# Mutating a nanobody against a Flavobacterium lipocalin-like protein

The target is a lipocalin-like domain-containing protein from Flavobacterium.

Target sequence: MKNFIPRIISVFFLLSSVHFYCQEKTNDCKEIYGKWKTYYMQLPFGIDSKDKSETWVFNENGTLTVDEKMSRYTLDEDCSKFTIEGDLNFFSIKITGDTLFMSKRVLPHESYIFRLKRN

Starting nanobody, numbered sequentially along the chain: QVQLVESGGGLVQPGGSLRLSCAASGFTFSSYVMGWFRQDPGKEREFVAALSESGGSAAYADSVKGRFTISRDNAKNTLYLQMNNPKPEDTAVYYCARRDALRDGPRYSVKFYWGQGTQVTVSS

Here is the predicted structure of the unmutated complex.
Amino acid sequence: MKNFIPRIISVFFLLSSVHFYCQEKTNDCKEIYGKWKTYYMQLPFGIDSKDKSETWVFNENGTLTVDEKMSRYTLDEDCSKFTIEGDLNFFSIKITGDTLFMSKRVLPHESYIFRLKRN
Amino acid sequence: QVQLVESGGGLVQPGGSLRLSCAASGFTFSSYVMGWFRQDPGKEREFVAALSESGGSAAYADSVKGRFTISRDNAKNTLYLQMNNPKPEDTAVYYCARRDALRDGPRYSVKFYWGQGTQVTVSS
């Protein structure tokens, strides 16, 4: 009889796969909240890379703590950047698994670069 | 006290060359990243070049790549900018800068110590 059924099934499968993939990993402001420990920091220019063990805590109430120092911070709408109150430069952020990647541009061609593990 | 004194500015013809110097004192010169910035009247100071503590790594603004060379002599506490093939748009006051990378979280910013500047004028 007809090949129509196999074609319909294939179309629905492909649409389901695309829909599932597109919705699997979206923006996750909730994912940054909590405790992160720096295990890698590269200074601007990239010459004096030093291991620096700092603990960052991002709180949902708009405060963050680095070791003992508290500051206010603001996430952007898609949670890809944040700023510290009183600082015009922003941190760019990306979370992959249990790793937080951050960078802060301080010169047109230079950034601080951080890698942090979820604690 | 950090002191940076630029010299070597002046009038230069397009396509010629000029070498700027910056004499540093009051700090351990070889321990700091150094740079050159420039400023047109009525505009903000603009990055030109930067050089690592040892002189082994350099960064340049796109507008000067291939024409300007930053270097240092750590034994003489002196930073240099070799300006080859200058163009009229390179006309500016040139500033030597010591750049400190601040490591205290959460801000992680830079701080600059500036010289007085030296005028470079490229004739049109």

Every structure here is a computed model, and every binding outcome is a prediction drawn from those models rather than a measurement.

## Trial 1: A58Y/V110E

The binder's A58, in CDR2, has no consistent contact with the target, while V110, in CDR3, rests against target V106. The double mutant ranks worse than the starting design and cannot be placed reliably on the target. Putting a charge against a hydrophobic valine may be costly, though the new tyrosine could also contribute.

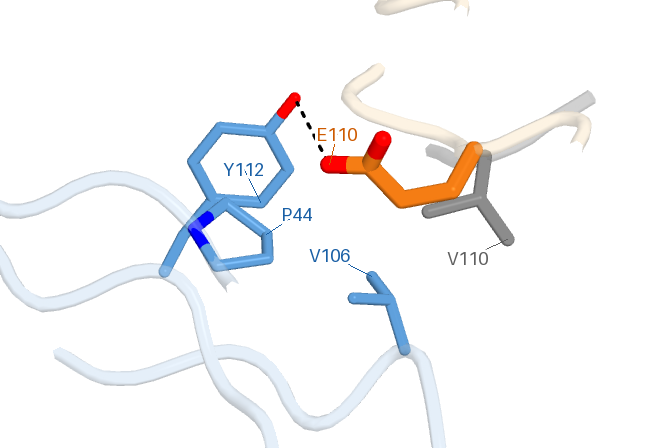
V110E near target P44, V106 and Y112, with the old side chain in gray, the new one in orange and target residues in blue. Only one of the repeated predictions is pictured each time, with dashes for its possible hydrogen bonds; the description keeps to bonds found in a majority of the models.

## Trial 2: L51F/S109G

In CDR2, L51 only grazes target F45. In CDR3, S109 makes a backbone hydrogen bond to target Y112. The variant ranks about the same, so the start remains the running best. F51 brushes target I47, and G109 keeps the hydrogen bond, which needs no side chain. Binder R107 loses its backbone bond to target K104 at no evident net cost.

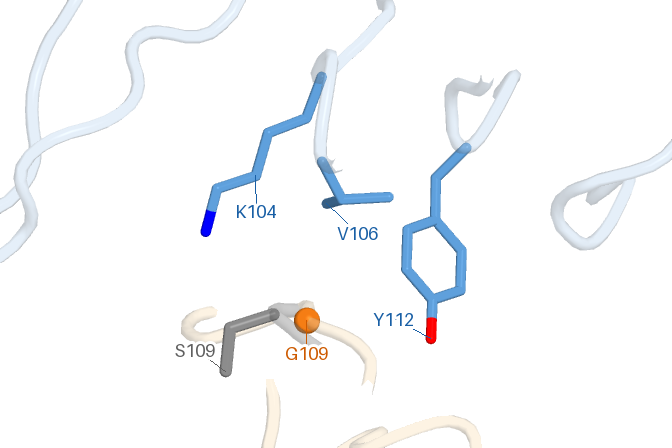
S109G with target K104, V106 and Y112.

## Trial 3: S57G/G105L/Y108H

Binder S57 has no regular partner, and G105 lightly touches target E54, V66 and K69. Y108 nestles among target M41, E54, W56, Y112 and F114, hydrogen bonding to E54 and, through its backbone, to K104. The predicted effect is strongly negative, and no convincing complex emerges. A smaller, more polar histidine probably suits this largely hydrophobic pocket poorly, and leucine may crowd position 105.

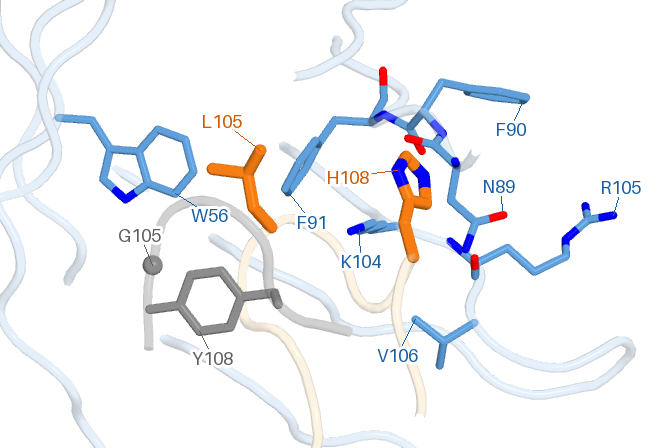
Y108H and G105L laid onto the earlier pose, near target W56, F91, K104 and V106.

## Trial 4: E53D/Y108G

This trial shortens binder E53, which skims target I47, and removes the pocket-filling side chain of Y108. The result is expected to be a much weaker binder, with no dependable binding mode. An emptied pocket is the likelier cause, although the mutations are not tested separately.

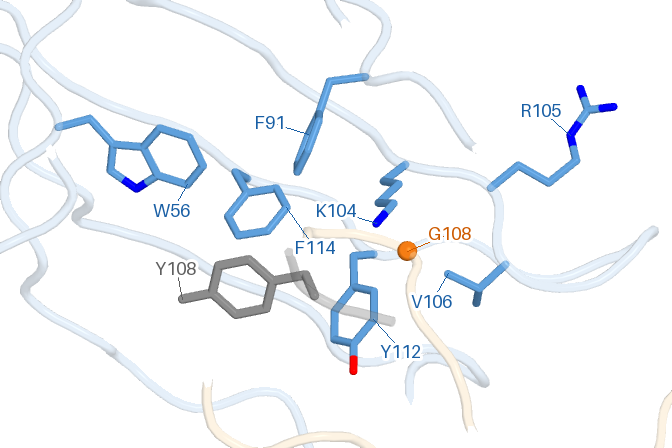
Y108G laid onto the earlier pose, with target W56, F91, Y112 and F114.

## Trial 5: V33I/S57T/A59W

Binder V33, in CDR1, and A59, in CDR2, both lie against target F45, while S57 makes no lasting contact. Enlarging all three ranks far worse and leaves the placement uncertain. The space around target F45 may not accommodate so much bulk, particularly a tryptophan.

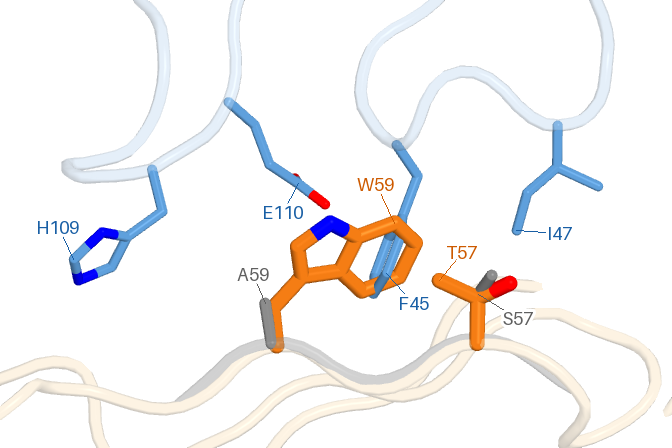
A59W and S57T laid onto the earlier pose, near target F45, I47, H109 and E110.

## Trial 6: L51G/A101V

Binder L51 has only its glancing contact with target F45, and A101, in CDR3, touches target P44. The ranking is essentially unchanged, and neither mutation is kept. V101 reaches target L43 and Y112, and binder R103 gains a salt bridge to target E54. However, binder L102 loses its backbone bond to target Y112, so gains and losses may cancel. Position 51 appears to matter little, having accepted both phenylalanine and glycine.

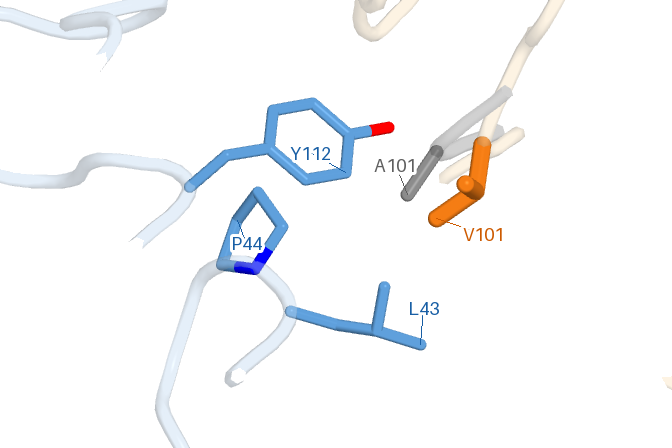
A101V with target L43, P44 and Y112.

## Trial 7: A59L/G105W

Binder A59 sits against target F45, and G105 passes close to target E54, V66 and K69. The substitutions are expected to reduce affinity, and the model finds no trustworthy arrangement. Both positions may be short of room, which would agree with trials 3 and 5.

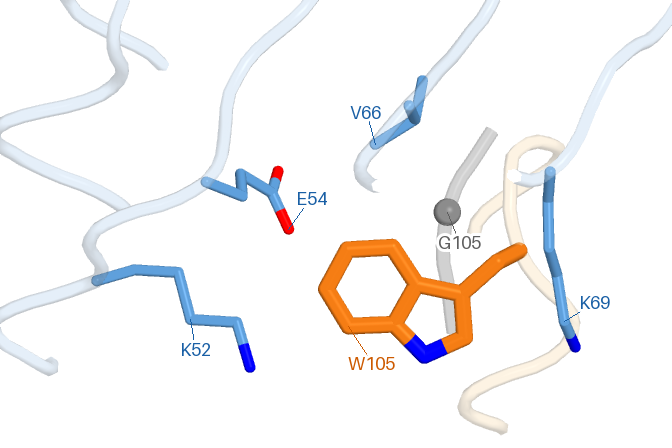
G105W near target K52, E54, V66 and K69.

## Trial 8: R99L/P106K/F112Y

All three sites are in CDR3. R99 forms a salt bridge with target E110, P106 fits against target W56, L64, V66 and I84, and F112 contacts target L107. This variant ranks far worse, without a well-defined complex. Lysine's charge looks ill suited to the hydrophobic patch around the proline, but the individual effects cannot be separated.

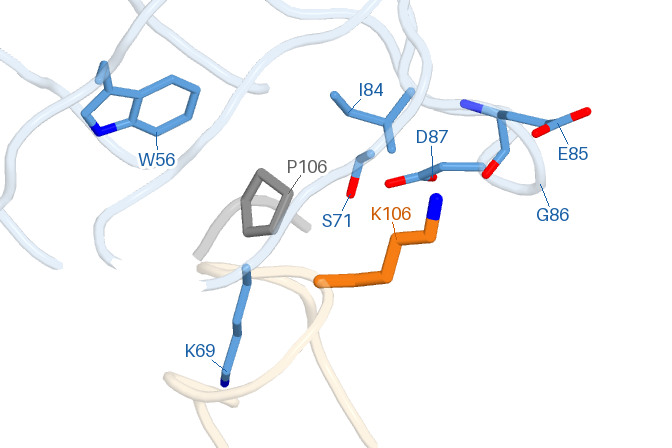
P106K laid onto the earlier pose, near target W56, K69, I84 and D87.

## Trial 9: A50P/A101Y

Two binder alanines change: A50, in CDR2, which touches target F45, and A101, which touches target P44. The pair is expected to enhance affinity greatly and becomes the running best. P50 stays on target F45, while Y101 spreads across target L43, P44, I47 and Y112 and hydrogen bonds to target E110. The ring plausibly covers hydrophobic surface that alanine cannot reach, though proline may share the credit.

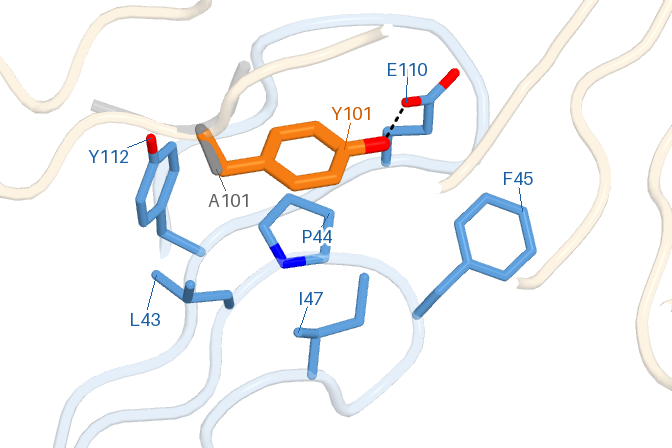
A101Y with target L43, P44, I47, E110 and Y112.

## Trial 10: R107F/Y108L

In the running best, R107 hydrogen bonds to the backbone of target E85 and G86, and its own backbone bonds to target K104. Y108 contacts target M41, W56, Y112 and F114 and hydrogen bonds to target E54. The mutant is expected to be a far weaker binder and has no reliable modelled position. Two polar anchors go at once, and this version of the loop may be unable to seat their hydrophobic replacements.

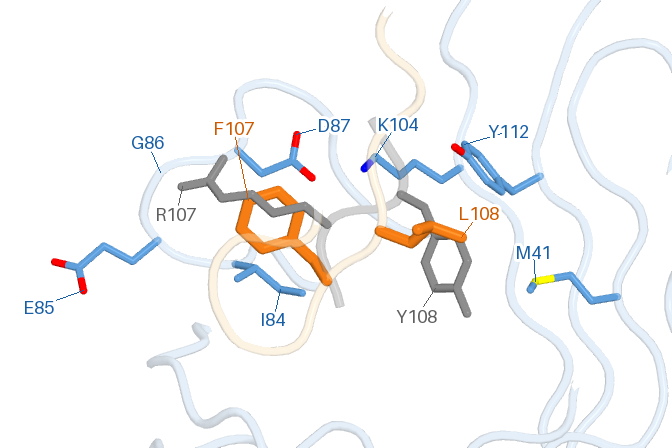
Y108L and R107F near target M41, E85, G86, K104 and Y112.

## Trial 11: R99K/Y108E

Binder R99 pairs with target E110, and Y108 occupies its pocket. The predicted effect of replacing them is sharply negative, with the complex left unresolved. Lysine preserves the charge at 99, so suspicion falls on the glutamate, which would bring a negative charge among hydrophobic residues and near target E54.

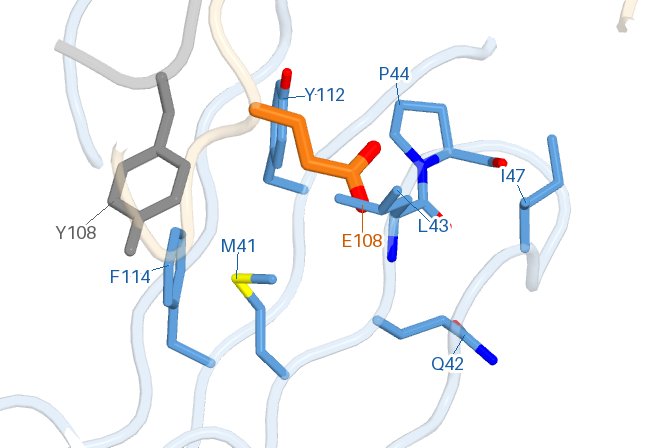
Y108E laid onto the earlier pose, near target M41, L43, Y112 and F114.

## Trial 12: P106G/Y108L

Binder P106 rests on target W56, L64, V66 and I84, and Y108 lies nearby, bonded to target E54. The variant ranks worse than the running best. G106 only skims its surroundings, while L108 settles against target F91, K104, Y112 and F114, and binder R103 forms a salt bridge with target E54. Leucine can therefore fit here, perhaps helped by glycine's flexibility, but the new contacts apparently do not repay those given up.

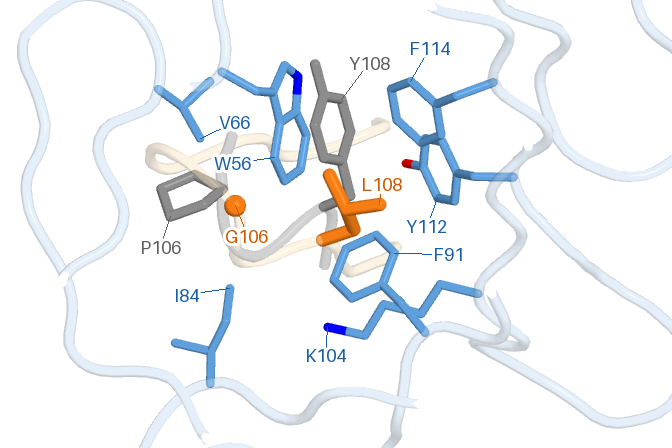
Y108L and P106G with target W56, I84, F91, Y112 and F114.

## Trial 13: P106W/Y108V

The same binder residues change, P106 on the patch around target V66 and Y108 in the pocket by target F114. This combination is expected to reduce affinity severely, and no credible complex results. Tryptophan may be too large for the first site, and valine too short for the second.

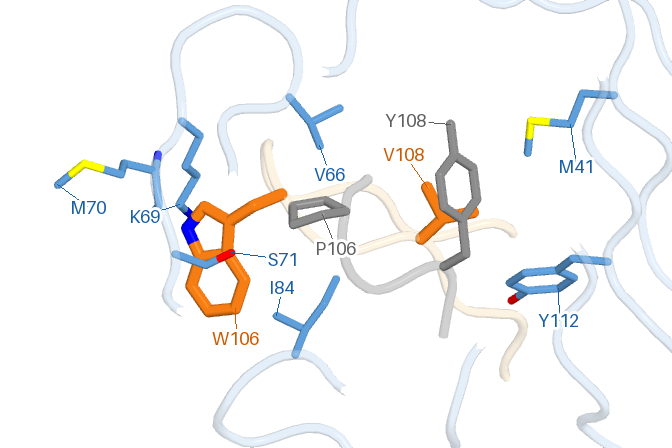
Y108V and P106W near target M41, V66, K69, I84 and Y112.

## Trial 14: A59H/Y101M

Binder A59 now touches target H109, while Y101 covers target L43, P44, I47 and Y112 and bonds to target E110. The mutant ranks much worse. The nanobody shifts, H59 merely grazes target F45, and M101 contacts target M41, L43 and Y112 without the hydrogen bond. Methionine may be a poor substitute for the ring, although every variant enlarging position 59 has also lost ground.

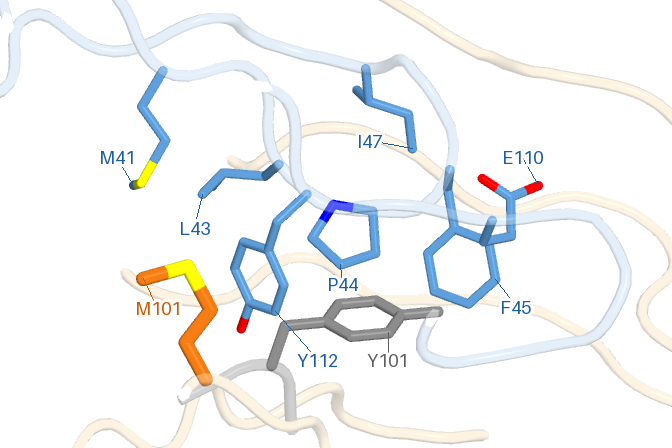
Y101M with target M41, L43, P44, E110 and Y112.

## Trial 15: R99M/P106G

These mutations remove binder R99's salt bridge to target E110 and the P106 ring that lies on target W56, L64, V66 and I84. The predicted effect is positive, and both enter the running best. The nanobody repositions so that M99 and the framework residues F37 and F47 gather around target F45, while G106 makes only light contacts. A more flexible loop may let this hydrophobic cluster form, outweighing the lost salt bridge.

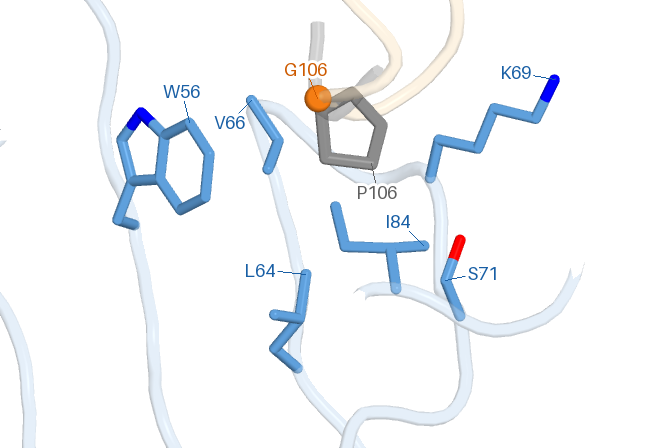
P106G with target W56, L64, V66 and I84.

## Trial 16: P50A/R107F/Y108L

Binder P50 touches target F45 and I47. R107 now lies along target I84 and D87 and bonds to the backbone of target E85, but sits near the like charge of target K69. Y108 contacts target M41, Y112 and F114 and bonds to target E54 and K104. The triple mutant is expected to be a stronger binder and becomes the running best.

A50 retains contact with target I47. F107 lies against target K69, I84, G86 and D87, presumably relieving the repulsion. L108 fits among target F91, K104, Y112 and F114, while binder R103 picks up target M41 and Y112. The same R107F/Y108L pair ranks far worse in trial 10, so context matters. Glycine at 106 may let these side chains settle, though positions 50 and 99 differ too.

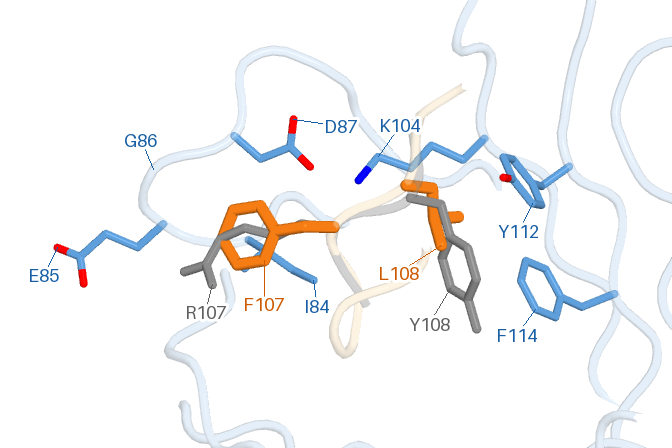
Y108L and R107F with target I84, G86, D87, K104, Y112 and F114.

## Trial 17: V33A/L108I

Binder V33 now leans on target I47, and L108 sits among target F91, K104, Y112 and F114. The variant ranks worse. A33 scarcely reaches target I47. I108 keeps the same neighbors and gains a backbone bond to target K104, while binder G106 loses its own. Reduced packing at 33 or isoleucine's different branching could be responsible.

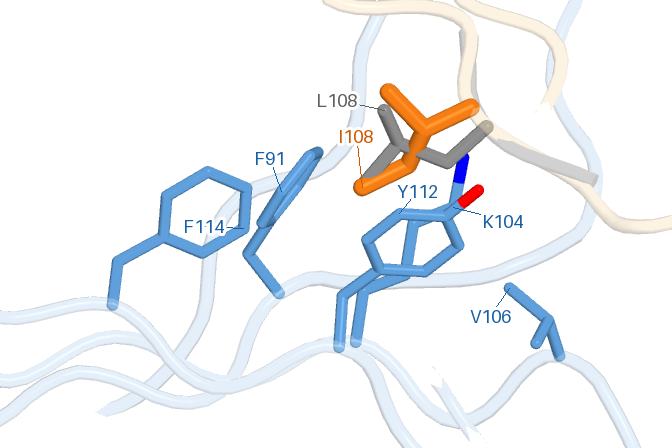
L108I with target F91, K104, Y112 and F114.

## Trial 18: A50R/S109W

Binder A50 touches target I47, and S109 bonds through its backbone to target Y112. The predicted effect is heavily negative. R50 adds hydrogen bonds to the backbone of target F45 and G46, and W109 preserves the bond to target Y112. Elsewhere, binder S57, A59 and Y101 lose contact with target D48, G46 and Y112, respectively. The bulky newcomers may displace their neighbors, but the contacts do not fully explain so large a drop.

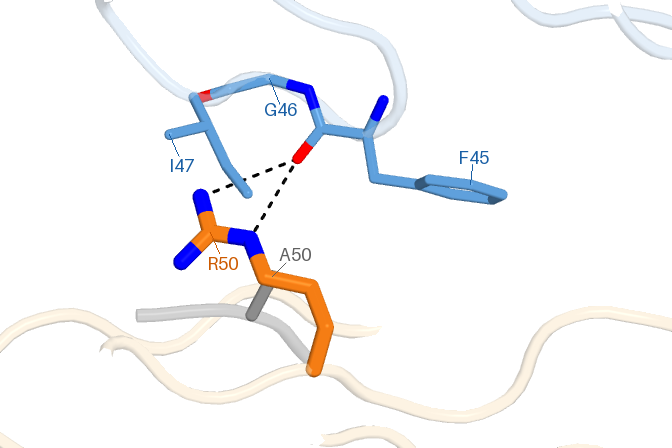
A50R with target F45, G46 and I47.

## What the predictions favor

The best design comes from trial 16. It carries R99M/A101Y/P106G/R107F/Y108L, all in CDR3, has a confidently modelled interface and ranks far better than the start.

Final sequence: QVQLVESGGGLVQPGGSLRLSCAASGFTFSSYVMGWFRQDPGKEREFVAALSESGGSAAYADSVKGRFTISRDNAKNTLYLQMNNPKPEDTAVYYCARMDYLRDGGFLSVKFYWGQGTQVTVSS

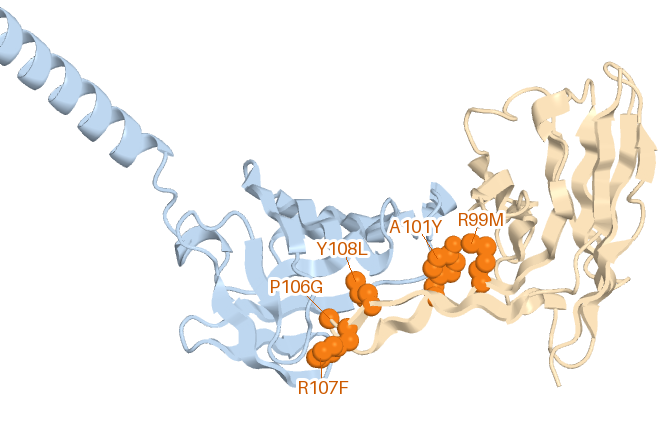
The final complex, with the target in pale blue, the binder in pale orange and side chains that differ from the start as orange spheres.

The predictions favor hydrophobic coverage of two target regions. Around target L43, P44, F45 and I47, the binder does best with tyrosine at 101 and with M99, F37, F47 and F112 surrounding target F45. In the pocket by target F91, Y112 and F114, binder position 108 calls for a substantial hydrophobic side chain: tyrosine in the original loop, or leucine in the remodelled one, alongside G106 and F107.

Polar contacts complete the interface. Binder R103 and D104 form salt bridges with target E54 and K69, while binder G106 and S109 make backbone bonds to target K104 and Y112.

The models favor keeping binder positions 50, 59 and 105 small and avoiding charge at 106, 108 and 110. Bulk at 106, and glycine, valine or histidine at 108, also appear only in lower-ranked variants. Since every trial combines mutations, these preferences are inferences, and they can depend on the surrounding loop.